# Designing a nanobody against an Arthrobacter CdiI domain protein

The target is a CdiI immunity protein domain-containing protein from Arthrobacter, and the sequence used here may cover just one of its domains.

Target sequence: MQFETAYTAMTTSFLTLREVHLHYLNSGGSFDELEVDAYLHGLAPLPREERNCLAQALNELLDDLLAAGLPACAARATYSGSFPADGDQGVGRVDATVAGGTVLG

The binder is a nanobody (VHH) of 122 residues. Numbering is sequential along each chain, with no antibody scheme applied.

Starting design: QVQLVESGGGLVQPGGSLRLSCAASGFIFRILAMGWYRQAPGKQRELVARFINFRRAEYADSVKGRFTISGDNAKNTVYLQMNSLKPEDTAVYYCNAKIRRSPPNRSIYDYWGQGTQVTVSS

Here is the predicted structure of the unmutated complex.
């Protein structure tokens, strides 16, 4: 599930919900901290663009940690596109209309 | 302005003990790691111990079992207990903190203390 990869990336890397949510907002996200928290725990969905914005924000924070010589989760937060990314068919989704992708970044 | 305030250090006989402390002060959004590096004359600065997210300790192989890092997240402070000191531990010990700036700036900056001398000799 896409939310599980995002949750694992955040928690394994000791990123706080506050810092993840702040970067998600700065990257164009529109949902509040409580709504993002509920999504990360599998309690409520987010729209695809918002899930991908959050995944990109997380992966950028992982990159920052690695560039600073700090440990970070080896696995990335995953994206969804035109194909199921998170276990339906084992193939990432691709939005054919987006250069730079639904994965936003 | 973030500042690191170090204390501890000094001269000690082999087998002795010292305790270093380092406190980060100023406006601090998020400390990602704090710890110590050391530099002996003619050598490169090397990691001694660091406390990552005030939860996970990492140590250089040469100090495992003799040095213990601990911390107090509420005070932005780490401590290095150095036991069974050896002449090869002689160096200037520098506190380091890796601190993330508040959004929208997400840069991680290294801050360094002034260093404190640890000398282990008979």
């Amino acid at each position: 599930m896409q939310f599980e990869t995002a949750y694992t990336a955040m928690t394994t890397s000791f990123l706080t919900l506050r810092e993840v949510h702040l970067h998600y907002l700065n990257s164009g996200g529109s949902f509040d901290e409580l709504e993002v928290d509920a999504y990360l725990h599998g309690l409520a969905p987010l729209p695809r663009e918002e899930r991908n914005c959050l995944a990109q924000a997380l992966n950028e924070l992982l990159d920052d940690l690695l560039a600073a010589g700090l440990p970070a989760c080896a696995a990335r937060a995953t994206y969804s596109g035109s194909f199921p990314a998170d276990g339906d068919q084992g193939v990432g989704r691709v939005d054919a209309t987006v250069a730079g992708g639904t994965v936003l970044g | 302005q973030v500042q690191l305030v170090e204390s501890g250090g000094g001269l000690v006989q082999p087998g002795g003990s010292l305790r270093l402390s380092c406190a980060a002060s100023g406006f601090i959004f998020r400390i990602l790691a704090m710890g110590w590096y050391r530099q002996a004359p003619g050598k490169q600065r090397e990691l001694v111990a660091r406390f990552i997210n005030f939860r996970r300790a990492e140590y250089a192989d040469s100090v495992k079992g003799r040095f213990t890092i601990s911390g107090d997240n509420a005070k932005n402070t780490v401590y290095l207990q150095m036991n069974s000191l050896k002449p090869e531990d002689t160096a200037v010990y520098y506190c380091n903190a890796k601190i993330r700036r508040s959004p929208p700036n997400r840069s991680i900056y290294d801050y360094w203390g002034q260093g404190t001398q640890v000398t282990v000799s008979s």

The site on the target combines helices and loops. The helices supply Ser13, Arg18, Glu19, Leu22, His23, Asn26, Glu60, Leu61, Asp64, Leu65 and Ala68, while the loops supply Phe14, Leu15, Thr16, Gly69, Leu70 and Pro71.

Every structure and binding outcome here comes from computation rather than experiment. Each variant makes one or more changes to the incumbent, the best design so far, and is compared with it.

## 1. F29P and R50Y

What happens with F29P in CDR1 and R50Y in CDR2?

Result: The pair is predicted to diminish binding, so the starting design remains the incumbent. There, Phe29 rests against target Glu19 and Leu22, and Arg50 hydrogen-bonds to the backbone of target Gly69. The variant has no reliable pose. Proline removes an aromatic surface and tyrosine lacks arginine's flexible reach, so either could be responsible.

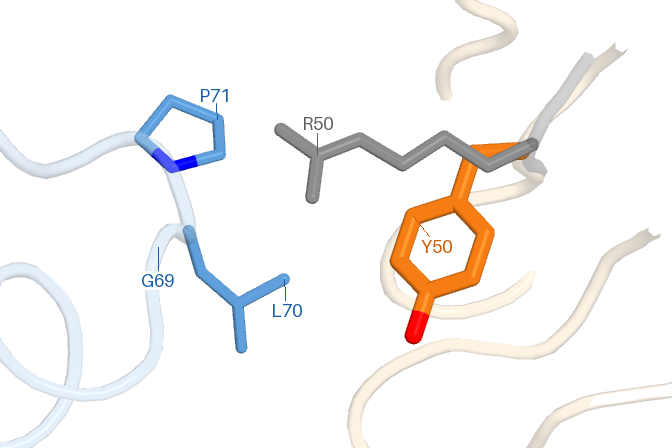
R50Y beside target Gly69, Leu70 and Pro71, with the old side chain gray, the new one orange and target residues blue. Throughout, dashed lines are the polar contacts of just the one model drawn; a bond that most other predictions lack is treated as absent in the text.

## 2. K98M

How does the design respond to K98M in CDR3?

Result: K98M ranks far lower and is dropped. Lys98 hydrogen-bonds to the backbone of target Ala68 and lies against target Leu70. Methionine has a similar shape but cannot donate that bond, which may be why the complex can no longer be modelled with confidence.

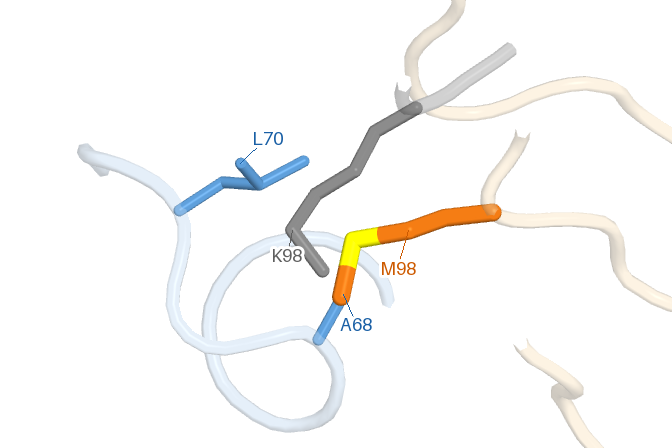
K98M with target Ala68 and Leu70.

## 3. R56K

What does R56K do in CDR2?

Result: Predicted binding is greatly reduced by R56K, and the incumbent stands. Arg56 has no consistent contact with the target, and lysine keeps its charge, yet the variant finds no dependable pose. The contacts do not explain this.

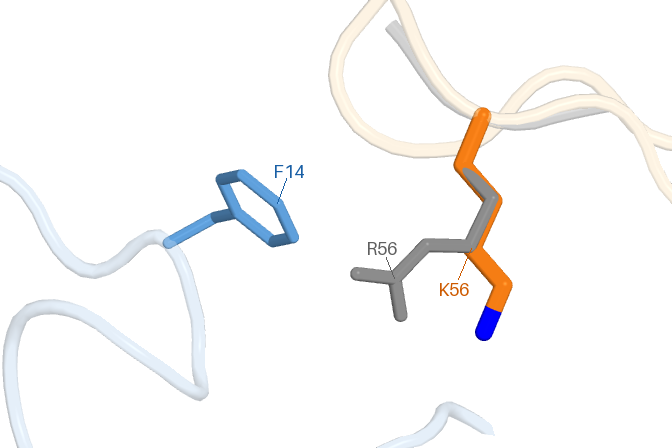
R56K near target Phe14, with the variant laid onto the earlier design's pose.

## 4. L32Y

How does L32Y in CDR1 fare?

Result: L32Y ranks lower and is set aside. Leu32 nestles against target Leu65 and Leu70, whereas the tyrosine variant cannot be placed reliably. This hydrophobic patch may suit a compact aliphatic side chain better than a large ring with a polar tip.

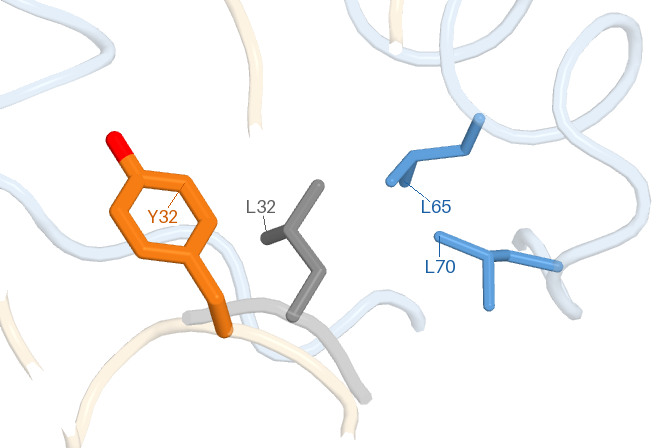
L32Y with target Leu65 and Leu70, the variant laid onto the earlier design's pose.

## 5. R56I and S102E

What follows from R56I in CDR2 with S102E in CDR3?

Result: Together they are predicted to boost binding, and this variant becomes the incumbent. Ile56 packs against target Phe14, a contact Arg56 did not hold. Position 102 has no lasting target contact as either serine or glutamate. A hydrocarbon side chain meeting an aromatic ring is a plausible source of the gain, although neither change is tested alone.

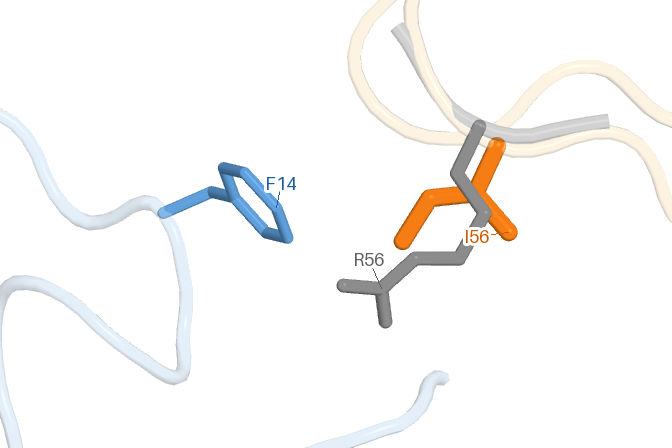
R56I with target Phe14.

## 6. R100Q

What is the effect of R100Q in CDR3?

Result: R100Q is predicted to diminish binding sharply and is not kept. In the incumbent, Arg100 forms a salt bridge with target Glu19. The glutamine variant yields no trustworthy pose. Glutamine is polar but shorter and neutral, which suggests that this acidic part of the target needs a positive partner.

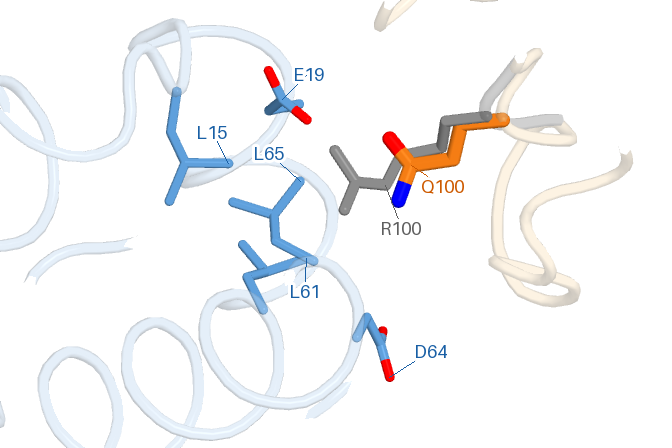
R100Q among target Leu15, Glu19, Leu61, Asp64 and Leu65.

## 7. K98I

Where does K98I in CDR3 leave the design?

Result: With K98I, predicted binding is reduced, so Lys98 stays. Isoleucine still leans on target Leu70, but the hydrogen bond to the target Ala68 backbone is gone and the pose shifts. As with methionine, hydrophobic character alone seems unable to replace lysine's amino group.

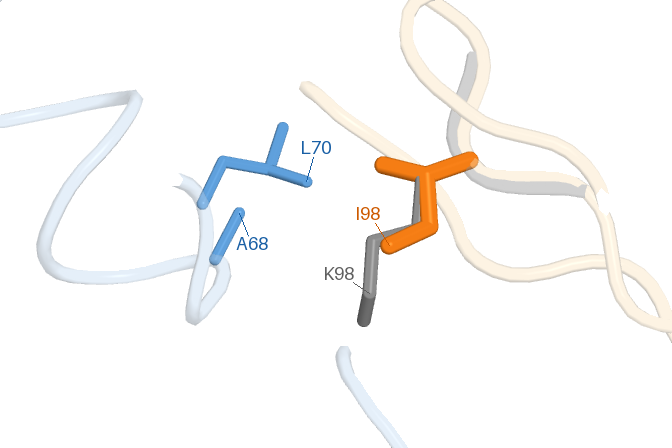
K98I with target Ala68 and Leu70, the old binder laid onto the new pose.

## 8. R30N and N53V

How do R30N in CDR1 and N53V in CDR2 perform together?

Result: The variant ranks much lower and is discarded. Arg30 hydrogen-bonds to the target Phe14 backbone, lies along target Thr16 and Glu19, and forms a salt bridge with that glutamate. Asn53 sits against target Phe14. No reliable pose emerges after the changes. Losing arginine's reach and charge is a likely cause, but the valine may contribute.

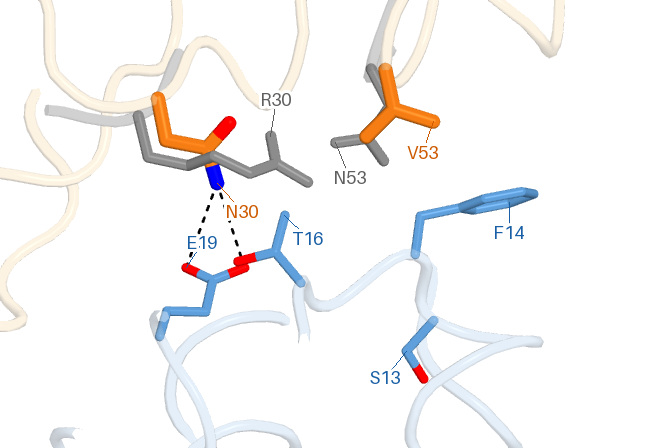
R30N and N53V with target Ser13, Phe14, Thr16 and Glu19.

## 9. F29Y and K98Y

What comes of F29Y in CDR1 with K98Y in CDR3?

Result: Predicted binding is strongly reduced, and the incumbent holds. Phe29 ordinarily packs against target Glu19 and Leu22, while Lys98 engages the target Ala68 backbone and Leu70. With both tyrosines, the binder's placement is uncertain. The outcome agrees with the other replacements of Lys98, so it says little about the added hydroxyl at position 29.

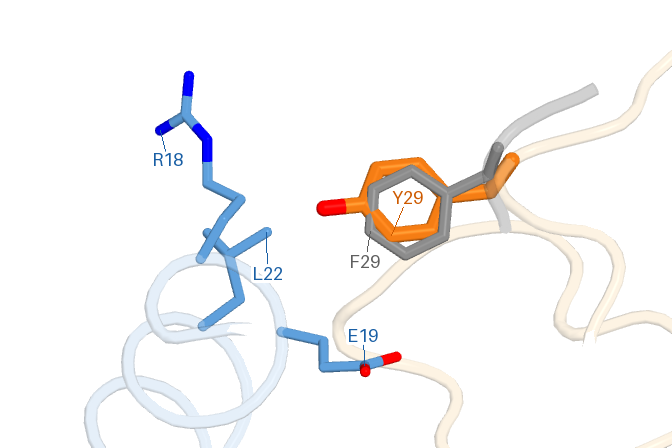
F29Y with target Arg18, Glu19 and Leu22.

## 10. P104Y

What does P104Y in CDR3 do?

Result: P104Y ranks higher and joins the incumbent. Pro104 only grazes target Asn26, whereas Tyr104 packs against target Leu22. Elsewhere, binder Arg100 gains packing with target Glu19, and binder Phe29 loses its contact with target Leu22. The benefit could come from the new ring contact or from freeing the backbone of proline's constraint.

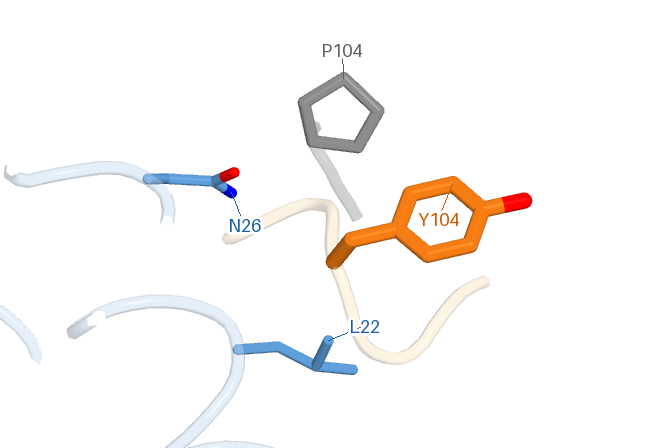
P104Y with target Leu22 and Asn26.

## 11. A33L

How does the design take A33L in CDR1?

Result: A33L is predicted to diminish binding greatly, so alanine is retained. Ala33 just brushes target Leu70, and Leu33 packs against it. That added contact does not explain the loss. The larger side chain may crowd its neighbours within the nanobody.

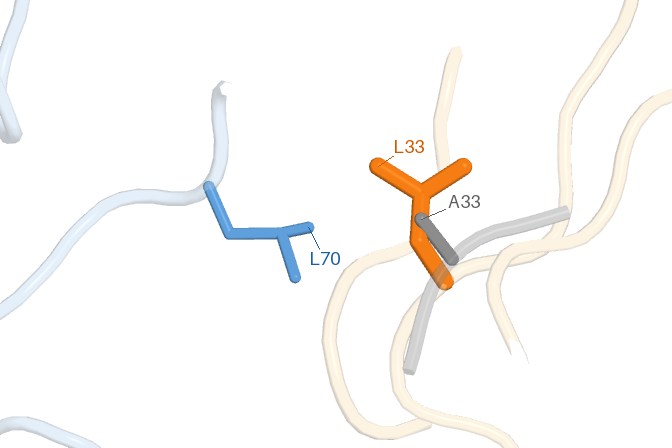
A33L with target Leu70.

## 12. Y104G and Y109E

What happens when Y104G and Y109E are combined in CDR3?

Result: Predicted binding is improved, and both changes enter the incumbent. The packing of Tyr104 against target Leu22 gives way to a hydrogen bond from the Gly104 backbone to target Asn26. Neighbouring binder Pro103 gains contact with target Arg18. Neither tyrosine nor glutamate at position 109 keeps a steady hold on the target.

Glycine's flexibility may let the loop settle against the helix, and a ring at position 104 appears dispensable. The two changes arrive together, however, so their shares of the gain are unknown.

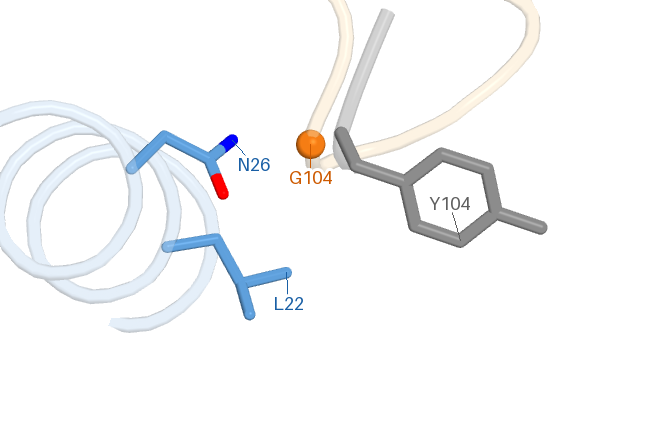
Y104G with target Leu22 and Asn26.

## 13. N53W and P103Q

How do N53W in CDR2 and P103Q in CDR3 fare?

Result: This pair ranks far lower and is not carried forward. Asn53 touches only target Phe14, while Trp53 also spreads over target Ser13 and Pro71. Pro103 lies against target Arg18 and Leu22, but Gln103 keeps only Leu22, and binder Phe29 picks up Arg18. The broader contact evidently does not pay. Tryptophan may be too bulky, or the CDR3 loop may depend on this proline for its shape.

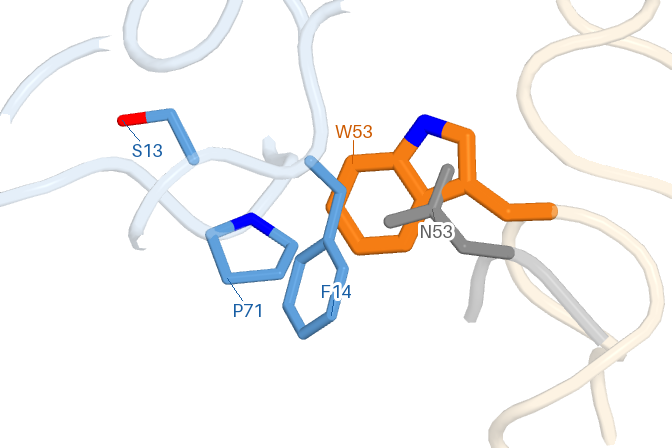
N53W with target Ser13, Phe14 and Pro71.

## 14. R30Q and R50Q

What is the effect of R30Q in CDR1 with R50Q in CDR2?

Result: The two changes are predicted to diminish binding substantially, and both arginines stay. Gln30 trades the salt bridge with target Glu19 for a hydrogen bond, and loses both the bond to the target Phe14 backbone and the contact with Thr16. Gln50 merely skims target Gly69 and Leu70, without Arg50's bond to the Gly69 backbone. Binder Pro103 also loses target Arg18. Glutamine probably lacks the length and charge these contacts need, though the blame cannot be divided between positions.

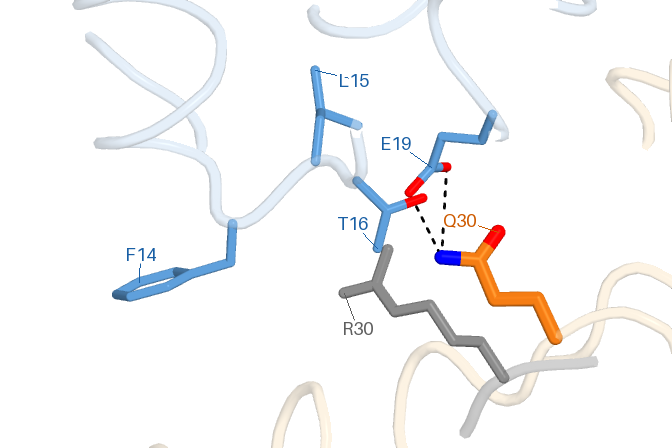
R30Q with target Phe14, Leu15, Thr16 and Glu19.

## 15. L32N

What does L32N in CDR1 bring?

Result: Predicted binding is much reduced with L32N, leaving the incumbent in place. Asn32 contacts target Leu70 just as Leu32 does. Binder Phe29 even gains target Arg18, and binder Ile108 gains target Leu70, so the contacts alone do not account for the drop. A polar amide probably pays a price for shedding water beside a leucine. Taken with L32Y, this suggests a preference for an aliphatic side chain.

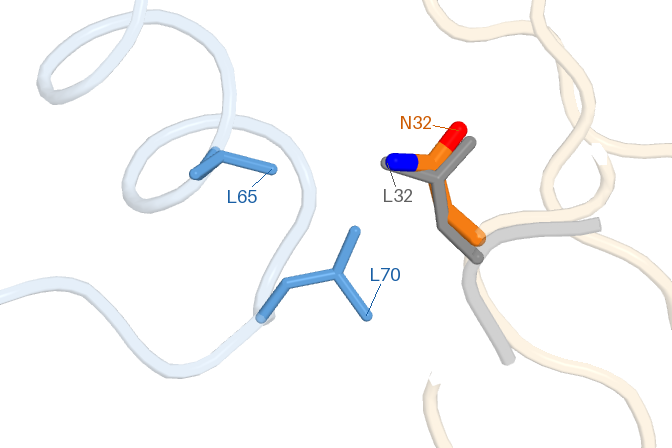
L32N with target Leu65 and Leu70.

## 16. F29H and R30K

How do F29H and R30K, neighbours in CDR1, compare with the incumbent?

Result: The variant ranks lower and is passed over. His29 packs against target Glu19 as Phe29 does. Lys30 preserves the hydrogen bond to the target Phe14 backbone and the salt bridge with Glu19, but loses contact with Thr16. The backbone bond from binder Gly104 to target Asn26 also disappears. The loss is smaller than in the variants with a neutral residue at position 30, which is consistent with charge mattering there, although each carries a different second change.

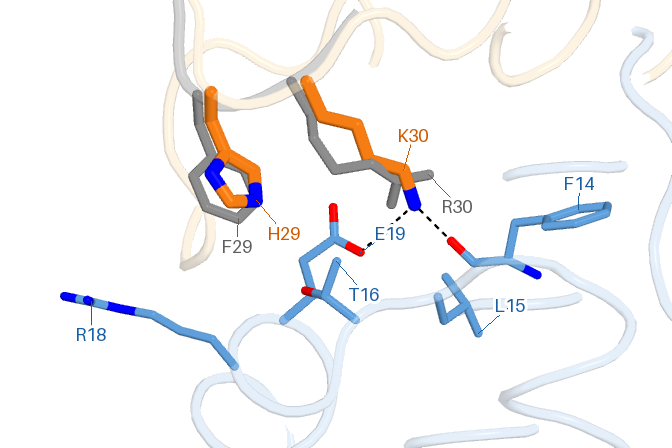
R30K and F29H with target Phe14, Leu15, Thr16, Arg18 and Glu19.

## 17. F29P and I108P

What results from F29P in CDR1 with I108P in CDR3?

Result: The pair is predicted to diminish binding severely and is dropped. In the incumbent, Phe29 rests on target Glu19, and Ile108 lies across target Asp64, Leu65 and Ala68. The variant gives no dependable pose. Each proline removes packing surface and restricts a loop backbone, so either might upset the fit.

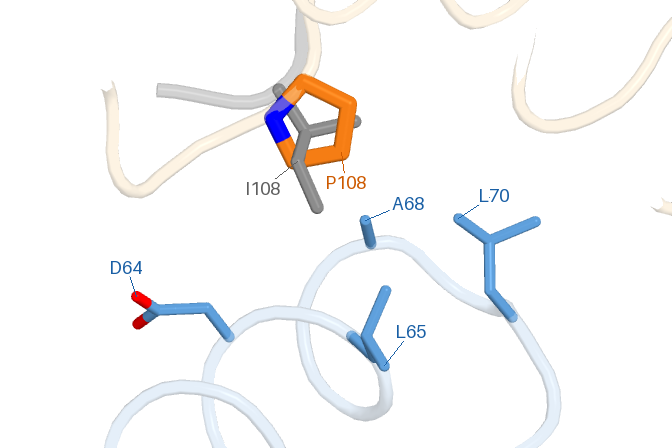
I108P with target Asp64, Leu65, Ala68 and Leu70.

## The best design

The incumbent from variant 12 is the best overall. It carries R56I, S102E, P104G and Y109E, with position 104 reaching glycine by way of tyrosine. It ranks far higher than the starting design, and its interface is predicted with confidence.

Final sequence: QVQLVESGGGLVQPGGSLRLSCAASGFIFRILAMGWYRQAPGKQRELVARFINFRIAEYADSVKGRFTISGDNAKNTVYLQMNSLKPEDTAVYYCNAKIRREPGNRSIEDYWGQGTQVTVSS

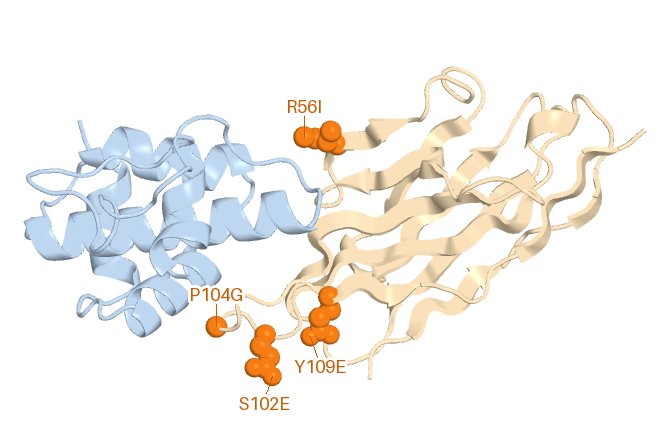
The whole final complex, with the target pale blue, the binder pale orange and side chains that differ from the start as orange spheres.

## What this target wants from a binder

The predictions favor long, positively charged side chains facing the target's acids and backbone. Binder Arg30 and Arg100 pair with target Glu19, while Lys98 and Arg50 bond to the backbone at target Ala68 and Gly69. Single changes support Lys98 and Arg100 most directly. Binder Arg106 pairs with target Glu60 and Asp64 and rests on His23, but is never varied.

They also favor moderately sized hydrophobic side chains on the nonpolar patches: binder Leu32 on target Leu70, Ile108 by Leu65 and Ala68, Ile52 on Pro71, and Ile56 joining Asn53 and Arg55 around Phe14. Along the target helix from Arg18 to Asn26, the preferred design presents Phe29, Pro103 and a flexible Gly104. Apart from Leu32, these residues are either untested or judged alongside another change.

The predictions argue against neutral replacements for Lys98 or Arg100, tyrosine or asparagine at binder position 32, leucine at 33 and lysine at 56. Paired changes also counsel caution about removing Arg30 or Arg50, or placing proline at 29 or 108. Extra contact is no guarantee of better predicted binding, since several variants gain contacts and still rank far lower.